# Substitutions in a minibinder against a nucleotidyl transferase domain protein

The target was a polymerase nucleotidyl transferase domain-containing protein, possibly represented by a single domain. Its binding site spanned strands, helices and loops, mixing charged and hydrophobic side chains.

Target sequence: MLTHDLIQAAVQKLVALAHPTRVILFGSYARGEAGEDSDIDLLVVEPRVENRGAEMVRLRRAIGRVGTGVDVLVYSEEEVARRGQVPGTVIYWALREGKTLYDARA

Starting minibinder, 86 residues: SVKLVKTARDAEALLAELRAKYGDGGRVPETKAILLRQGFAEEAVNAFFEIVMSPDNEEASIELRNFLKRLSRADQRRFLEIVLQN

Computed backbone of the complex, before any changes:
Amino acid sequence: MLTHDLIQAAVQKLVALAHPTRVILFGSYARGEAGEDSDIDLLVVEPRVENRGAEMVRLRRAIGRVGTGVDVLVYSEEEVARRGQVPGTVIYWALREGKTLYDARA
Amino acid sequence: SVKLVKTARDAEALLAELRAKYGDGGRVPETKAILLRQGFAEEAVNAFFEIVMSPDNEEASIELRNFLKRLSRADQRRFLEIVLQN
């Protein structure tokens, strides 16, 4: 099964469930460094986030495993704007090395 | 021997231990100096301690896990040996 197809299927589920503004692939898959052990890392950017932990659990459960582990991190657009310039954070690296797989604004 | 951080629960346990060790800030300068001597980038070392000192437990745990995931397995082990044993 092709990794690209697995990632696209996960993104389609996330869009339907969360209505995000963006979904960004980051981590080893975005850097082209993924191995057999690597999780697919997805940053889901939502207009607002009331409970990040609960939202992450909800989305991870809905996706499940897609041939490999999927790690879903959730941030609001406000958090991305405020923290995206803080070096070393997840948001910082996702914006610089990530691949935007869905953008509601495009 | 230092355990690699693979899960969110691993990161939470590690964060609690690091905060117990570094929470008052007193040991940070010495440990930072050792990490710099071992070749870790100053930006990475600073980001690590900012994560450990953050008051937001959920965000700090997420950020710690992802900080470590960017390191090679060898570097993660070496980094953690220094911060936990110093």
């Amino acid at each position: 099964m092709l990794t690209h197809d697995l990632i696209q299927a996960a993104v389609q589920k996330l869009v339907a469930l969360a209505h995000p503004t963006r979904v960004i692939l980051f981590g080893s898959y975005a850097r082209g460094e993924a191995g057999e052990d690597s999780d697919i890392d997805l940053l889901v950017v939502e207009p607002r986030v009331e409970n990040r932990g609960a939202e992450m659990v909800r989305l991870r459960r809905a996706i499940g495993r897609v041939g490999t582990g999927v790690d879903v991190l959730v941030y609001s657009e406000e958090e991305v704007a405020r923290r995206g310039q803080v070096p070393g954070t997840v948001i910082y690296w996702a914006l610089r090395e990530g691949k935007t797989l869905y953008d509601a604004r495009a | 021997s230092v355990k690699l951080v693979k899960t969110a629960r691993d990161a939470e346990a590690l964060l609690a231990e690091l905060r117990a060790k570094y929470g008052d800030g007193g040991r940070v300068p010495e440990t930072k100096a050792i990490l710099l001597r071992q070749g870790f980038a100053e930006e990475a070392v600073n980001a690590f301690f900012e994560i450990v000192m953050s008051p937001d437990n959920e965000e700090a745990s997420i950020e710690l896990r992802n900080f470590l995931k960017r390191l090679s397995r060898a570097d993660q082990r070496r980094f953690l040996e220094i911060v936990l044993q110093n």

The starting binder engaged the site through helix 4. Its E59, R65 and R70 formed salt bridges with target R83, D71 and E97, respectively, while its I62, E63 and N66 met the target surface around L73, Y75 and V90.

All structures and binding outcomes here were computed, not measured. Each candidate was made from, and ranked against, the best design so far, called the baseline.

## I62->V

With I62->V, predicted binding stayed about where it was. Binder I62 had rested against target L73, but the valine candidate could not be placed reliably, so the contacts of the shorter side chain remained unknown. Isoleucine was retained.

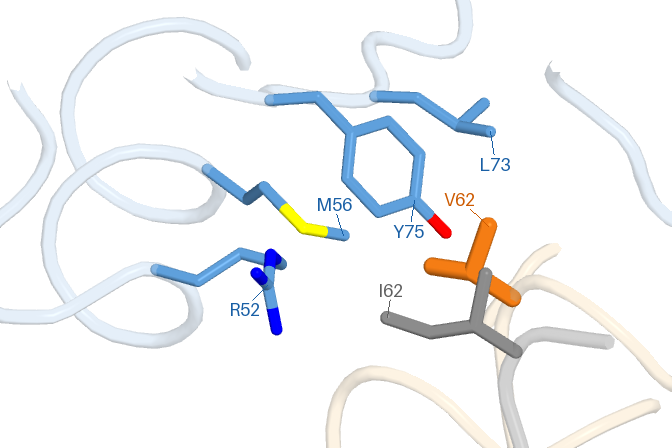
I62->V near target R52, M56, L73 and Y75, with the old side chain gray, the new one orange and target residues blue. Only one of the repeated predictions is pictured each time, with dashes for its possible hydrogen bonds; the description keeps to bonds found in a majority of the models.

## R70->H and R73->N

Following R70->H and R73->N, the binder was expected to bind about as tightly as the baseline. Histidine still lay against target W93 and replaced arginine's salt bridge to target E97 with a hydrogen bond, perhaps an adequate exchange. Binder position 73, in helix 5, made no lasting contact in either form. Elsewhere, binder F67 reached target G88, and binder E59 lost its bridge to target R83. Neither substitution was kept.

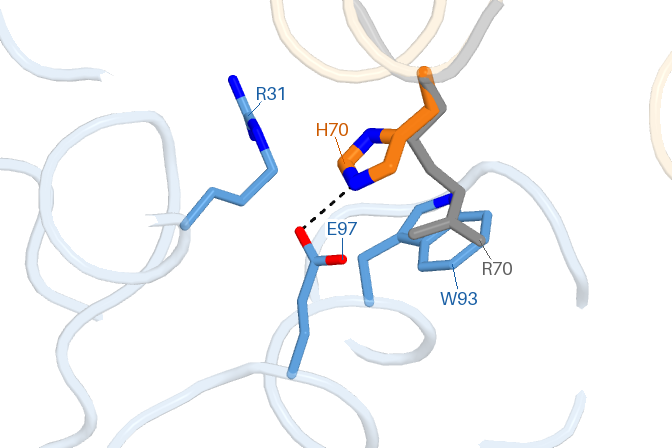
R70->H near target R31, W93 and E97, with the old binder laid onto the new pose.

## A47->E

The A47->E candidate was predicted to be a poorer binder and was set aside. Alanine, in helix 3, had only grazed target P87 and G88. A larger, charged side chain may fit badly beside this loop, but no dependable model of the complex confirmed this.

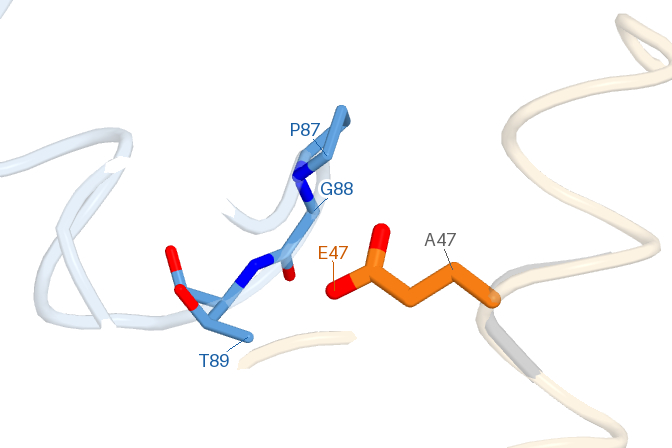
A47->E near target P87, G88 and T89, with the variant laid onto the earlier pose.

## R70->K

Relative to the baseline, R70->K seemed to disfavor the modelled complex. Arginine had lain against target W93 and paired with target E97, despite the nearby positive charge of target R31. The lysine candidate's placement was uncertain, but its ranking suggested that charge alone was insufficient. Arginine stayed.

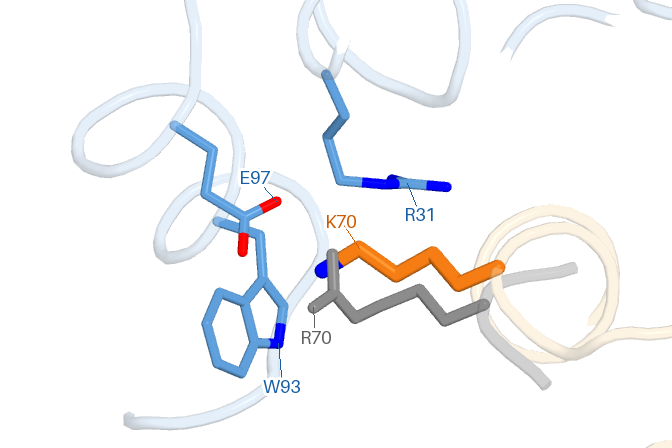
R70->K beside target R31, W93 and E97.

## R65->K

As a result of R65->K, predicted affinity increased greatly. Arginine had paired only with target D71, whereas lysine bridged target D39, D41 and D71. Its compact ammonium group probably fitted among these carboxylates better than the broad, flat guanidinium. Binder A8 also gained a backbone hydrogen bond to target D39, and binder A47 and E63 settled against target T89 and L73, respectively. This candidate became the baseline.

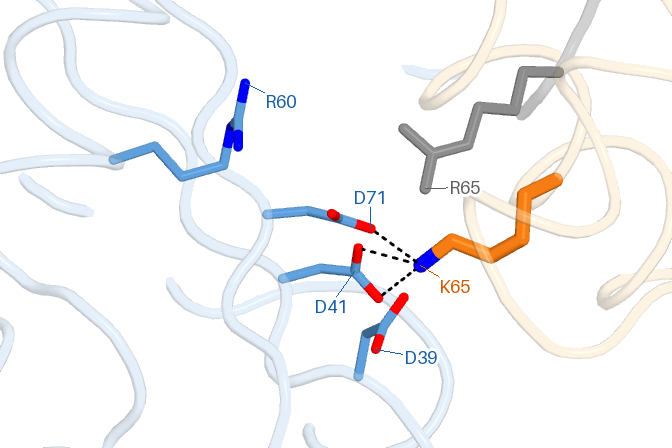
R65->K among target D39, D41, R60 and D71.

## E59->A

Given E59->A, predicted binding rose. In the new baseline, this helix 4 glutamate had bridged target R52 and R83, hydrogen-bonded to target Y75 and leaned on target R52, M56 and L73. Alanine kept only the M56 contact, while D56, in a binder loop, took up a salt bridge with target R52. Glutamate's interactions may not have repaid the cost of confining a charged group beside hydrophobic residues. The substitution was carried forward.

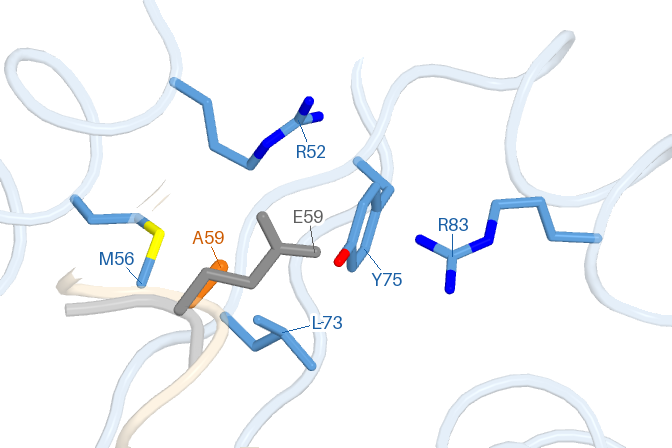
E59->A near target R52, M56, L73, Y75 and R83.

## E43->S

When it came to E43->S, computed binding was essentially unchanged. Both side chains met target P87 from helix 3, suggesting that this contact needed neither glutamate's length nor its charge. The baseline stood.

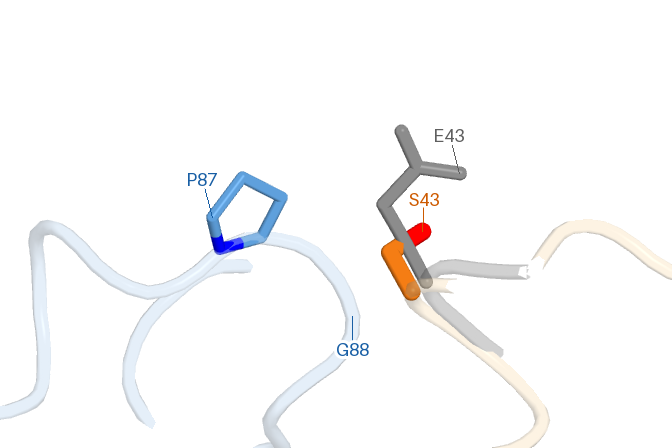
E43->S beside target P87 and G88.

## A47->E and S61->Q

Following A47->E and S61->Q, the binder was expected to bind far less tightly. Alanine had nestled against target G88 and T89; glutamate met target T89 and V90, hydrogen-bonding to the latter's backbone. Binder position 61 had no consistent contact before or after.

The binder shifted: its E43 left target P87 for R83 and V86, and its A44 reached target G88. Its D56 lost the bridge to target R52, and its E58 parted from target M56. Accommodating glutamate may have displaced helix 4, although the pair's effects were not separated. Both were discarded.

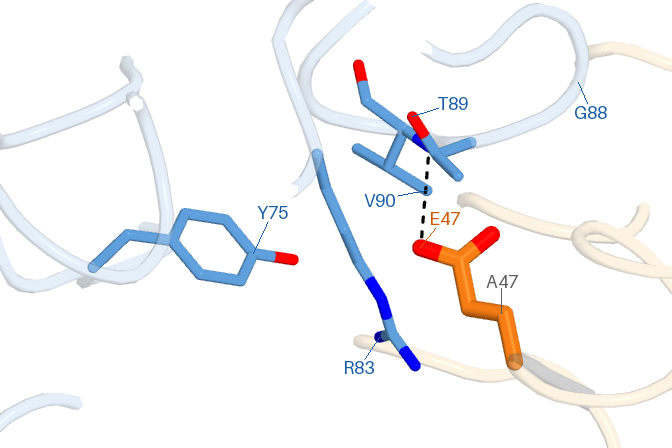
A47->E near target R83, G88, T89 and V90, with the old binder laid onto the new pose.

## E58->L and N66->P

The candidate with E58->L and N66->P was predicted to be severely impaired. Binder E58 had touched target M56 and bridged target R60, whereas leucine met only target G53. Proline retained asparagine's contact with target F26 and added target V90, but lacked its hydrogen bond to target D41.

Binder K65 also lost target D41, binder I62 moved from target D71 to M56, binder A59 left target M56, and binder E63 gained a bridge to target R83. Lost polar pairing and proline's tendency to distort helices were both plausible causes. Neither substitution was kept.

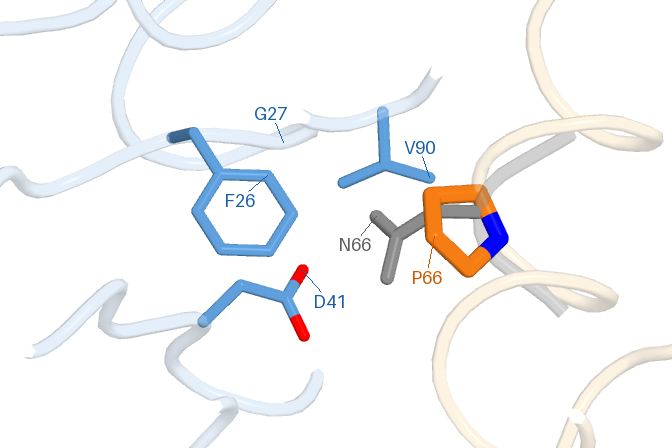
N66->P near target F26, G27, D41 and V90.

## A47->D

Compared with the baseline, A47->D strongly disfavored the modelled complex. Aspartate kept target T89 but not G88, and formed a salt bridge with target R83. Meanwhile, binder E43 slid from target P87 to V86, and binder E58 and E63 lost their packing against target M56 and V90, respectively. As with glutamate, an acid here apparently disturbed more than it contributed. Alanine remained.

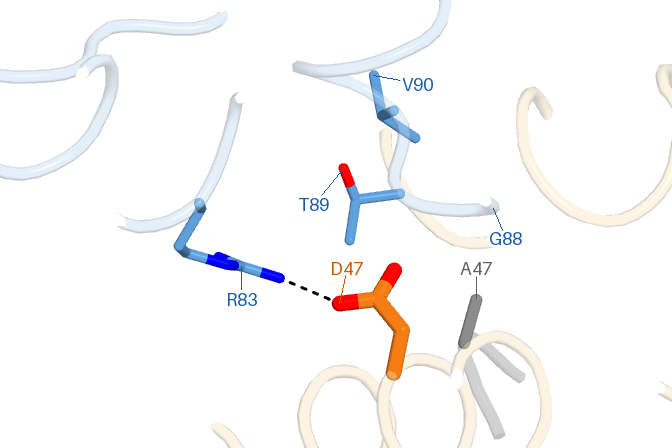
A47->D near target R83, G88, T89 and V90.

## E58->M and R70->Y

As a result of E58->M and R70->Y, predicted affinity decreased sharply. Methionine preserved the contact with target M56, and tyrosine lay against target R31, W93 and E97, but the original salt bridges to target R60 and E97 disappeared. Either loss could have mattered, and the pair was dropped.

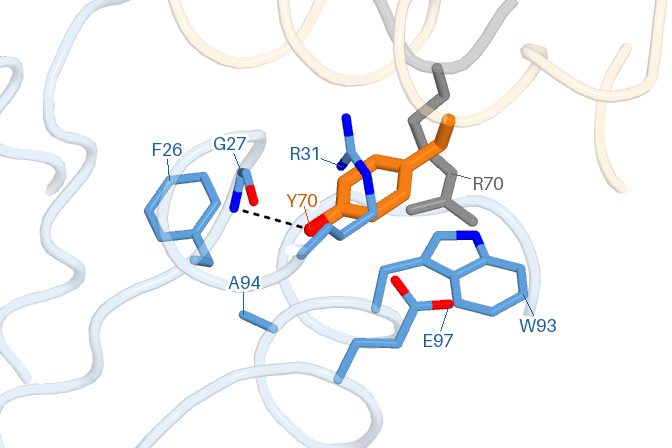
R70->Y with target residues including R31, W93 and E97.

## E43->S and F67->N

Given E43->S and F67->N together, predicted binding rose. Serine maintained glutamate's contact with target P87. In helix 4, phenylalanine had brushed target V90 and asparagine only skimmed target G88, while binder A47 lost target T89. These contacts did not explain the gain. Because E43->S alone had been neutral on the same baseline, F67->N probably contributed, by itself or in combination. Both entered the baseline.

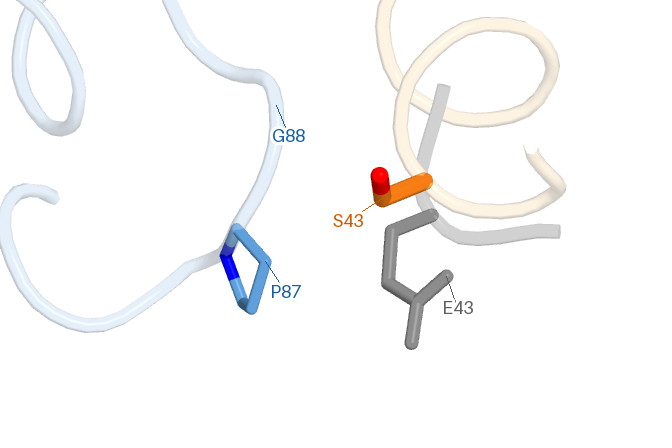
E43->S next to target P87 and G88.

## K69->R

With K69->R, predicted binding stayed roughly level. Lysine had made glancing contact with target S28, R31 and S38, and arginine did so only with R31, consistent with a peripheral position. Lysine was retained.

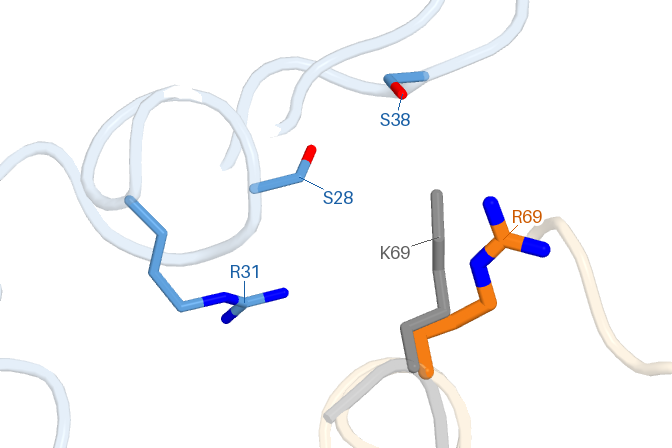
K69->R near target S28, R31 and S38.

## E17->R

Following E17->R, the binder was expected to bind about as tightly as before. Neither residue engaged the target from this helix 1 position, which probably explained why charge reversal was tolerated. The baseline was unchanged.

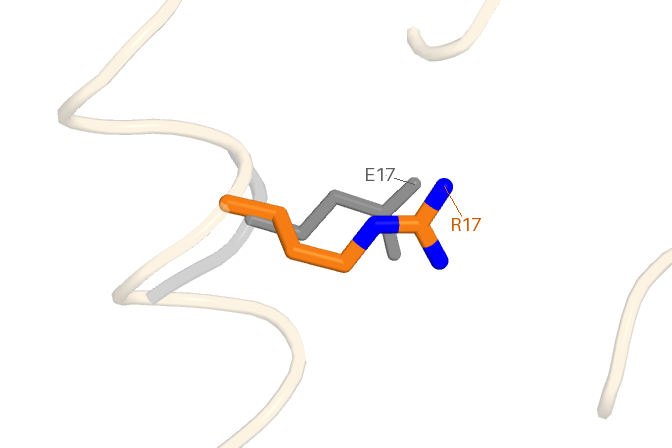
E17->R, with no target residue close enough to be drawn.

## N66->M

The N66->M candidate was predicted to be a much weaker binder and was rejected. Methionine spread across target F26, D41, L73 and V90, but could not reproduce asparagine's hydrogen bond to D41. Covering a carboxylate while removing its hydrogen-bond donor probably cost more than the added packing returned.

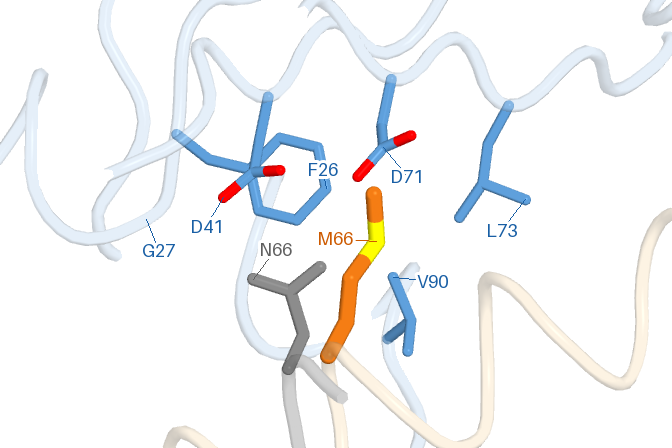
N66->M with target residues including F26, D41, L73 and V90.

## R70->L

Relative to the baseline, R70->L seemed to disfavor the modelled complex strongly. Leucine kept the contact with target W93 and removed the like charge beside target R31, but lost both the packing on R31 and the bridge to target E97. Hydrophobic contact alone appeared insufficient, and arginine stayed.

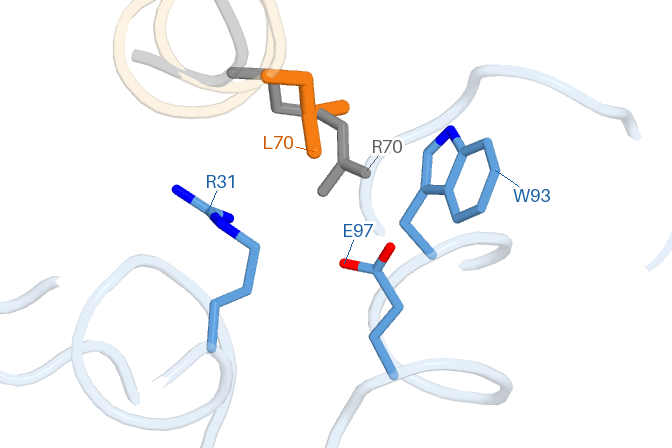
R70->L beside target R31, W93 and E97.

## S43->W and R70->K

As a result of S43->W and R70->K, predicted affinity fell steeply. Tryptophan extended serine's contact with target P87 to target G88 and W93. Lysine, like arginine, touched target W93 and bridged target E97, but sat near target R31 without packing against it. Binder I62, E63 and N66 gained contacts around target L73 and V90, while binder A59 left target M56 and binder N66 lost its hydrogen bond to target D41. Lysine had already fared worse on an earlier baseline, but tryptophan's bulk may also have contributed. Neither was adopted.

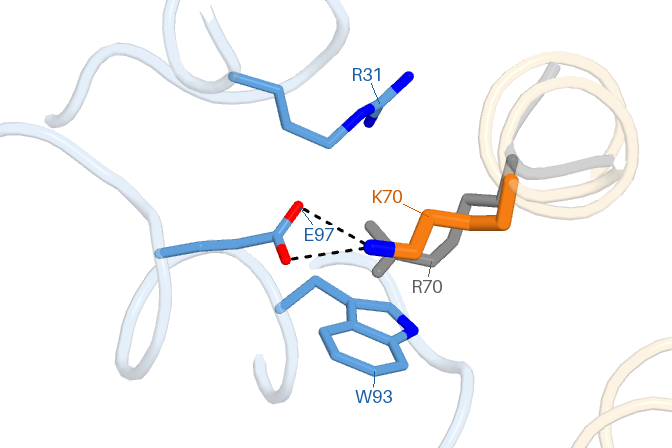
R70->K near target R31, W93 and E97.

## The design with E43->S, E59->A, R65->K and F67->N

The highest-ranked design carried these four substitutions. It was predicted to bind far better than the start, with a confidently modelled interface.

Final sequence: SVKLVKTARDAEALLAELRAKYGDGGRVPETKAILLRQGFAESAVNAFFEIVMSPDNEAASIELKNNLKRLSRADQRRFLEIVLQN

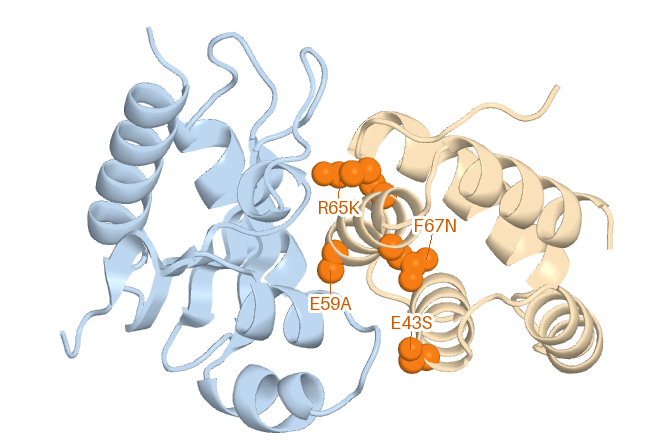
The whole final complex, with the target pale blue, the binder pale orange and side chains differing from the start as orange spheres.

The predictions favored an interface carried by binder helix 4, with lysine at 65 facing target D39, D41 and D71, and asparagine at 66 hydrogen-bonding to D41. Binder position 70 suited arginine, which combined packing on target W93 with pairing to target E97. Histidine was tolerated in an early double substitution, hinting at a preference for a flat, polar group. Alanine outranked glutamate at binder 59. Glutamate at binder 58 bridged target R60, although it was never varied alone.

Small residues suited helix 3, where binder S43 and A47 met target P87 and G88. Untested supporting contacts joined binder A8, E50, D56 and E63 to target D39, R83, R52 and Y75, respectively.

On the binder, the predictions argued against acids at 47, methionine at 66 and lysine or leucine at 70. Proline at 66, tyrosine at 70, tryptophan at 43 and hydrophobic residues at 58 were also suspect, though tested only in pairs. Overall, the models favored well-placed polar partners for the target's charges over additional hydrophobic bulk.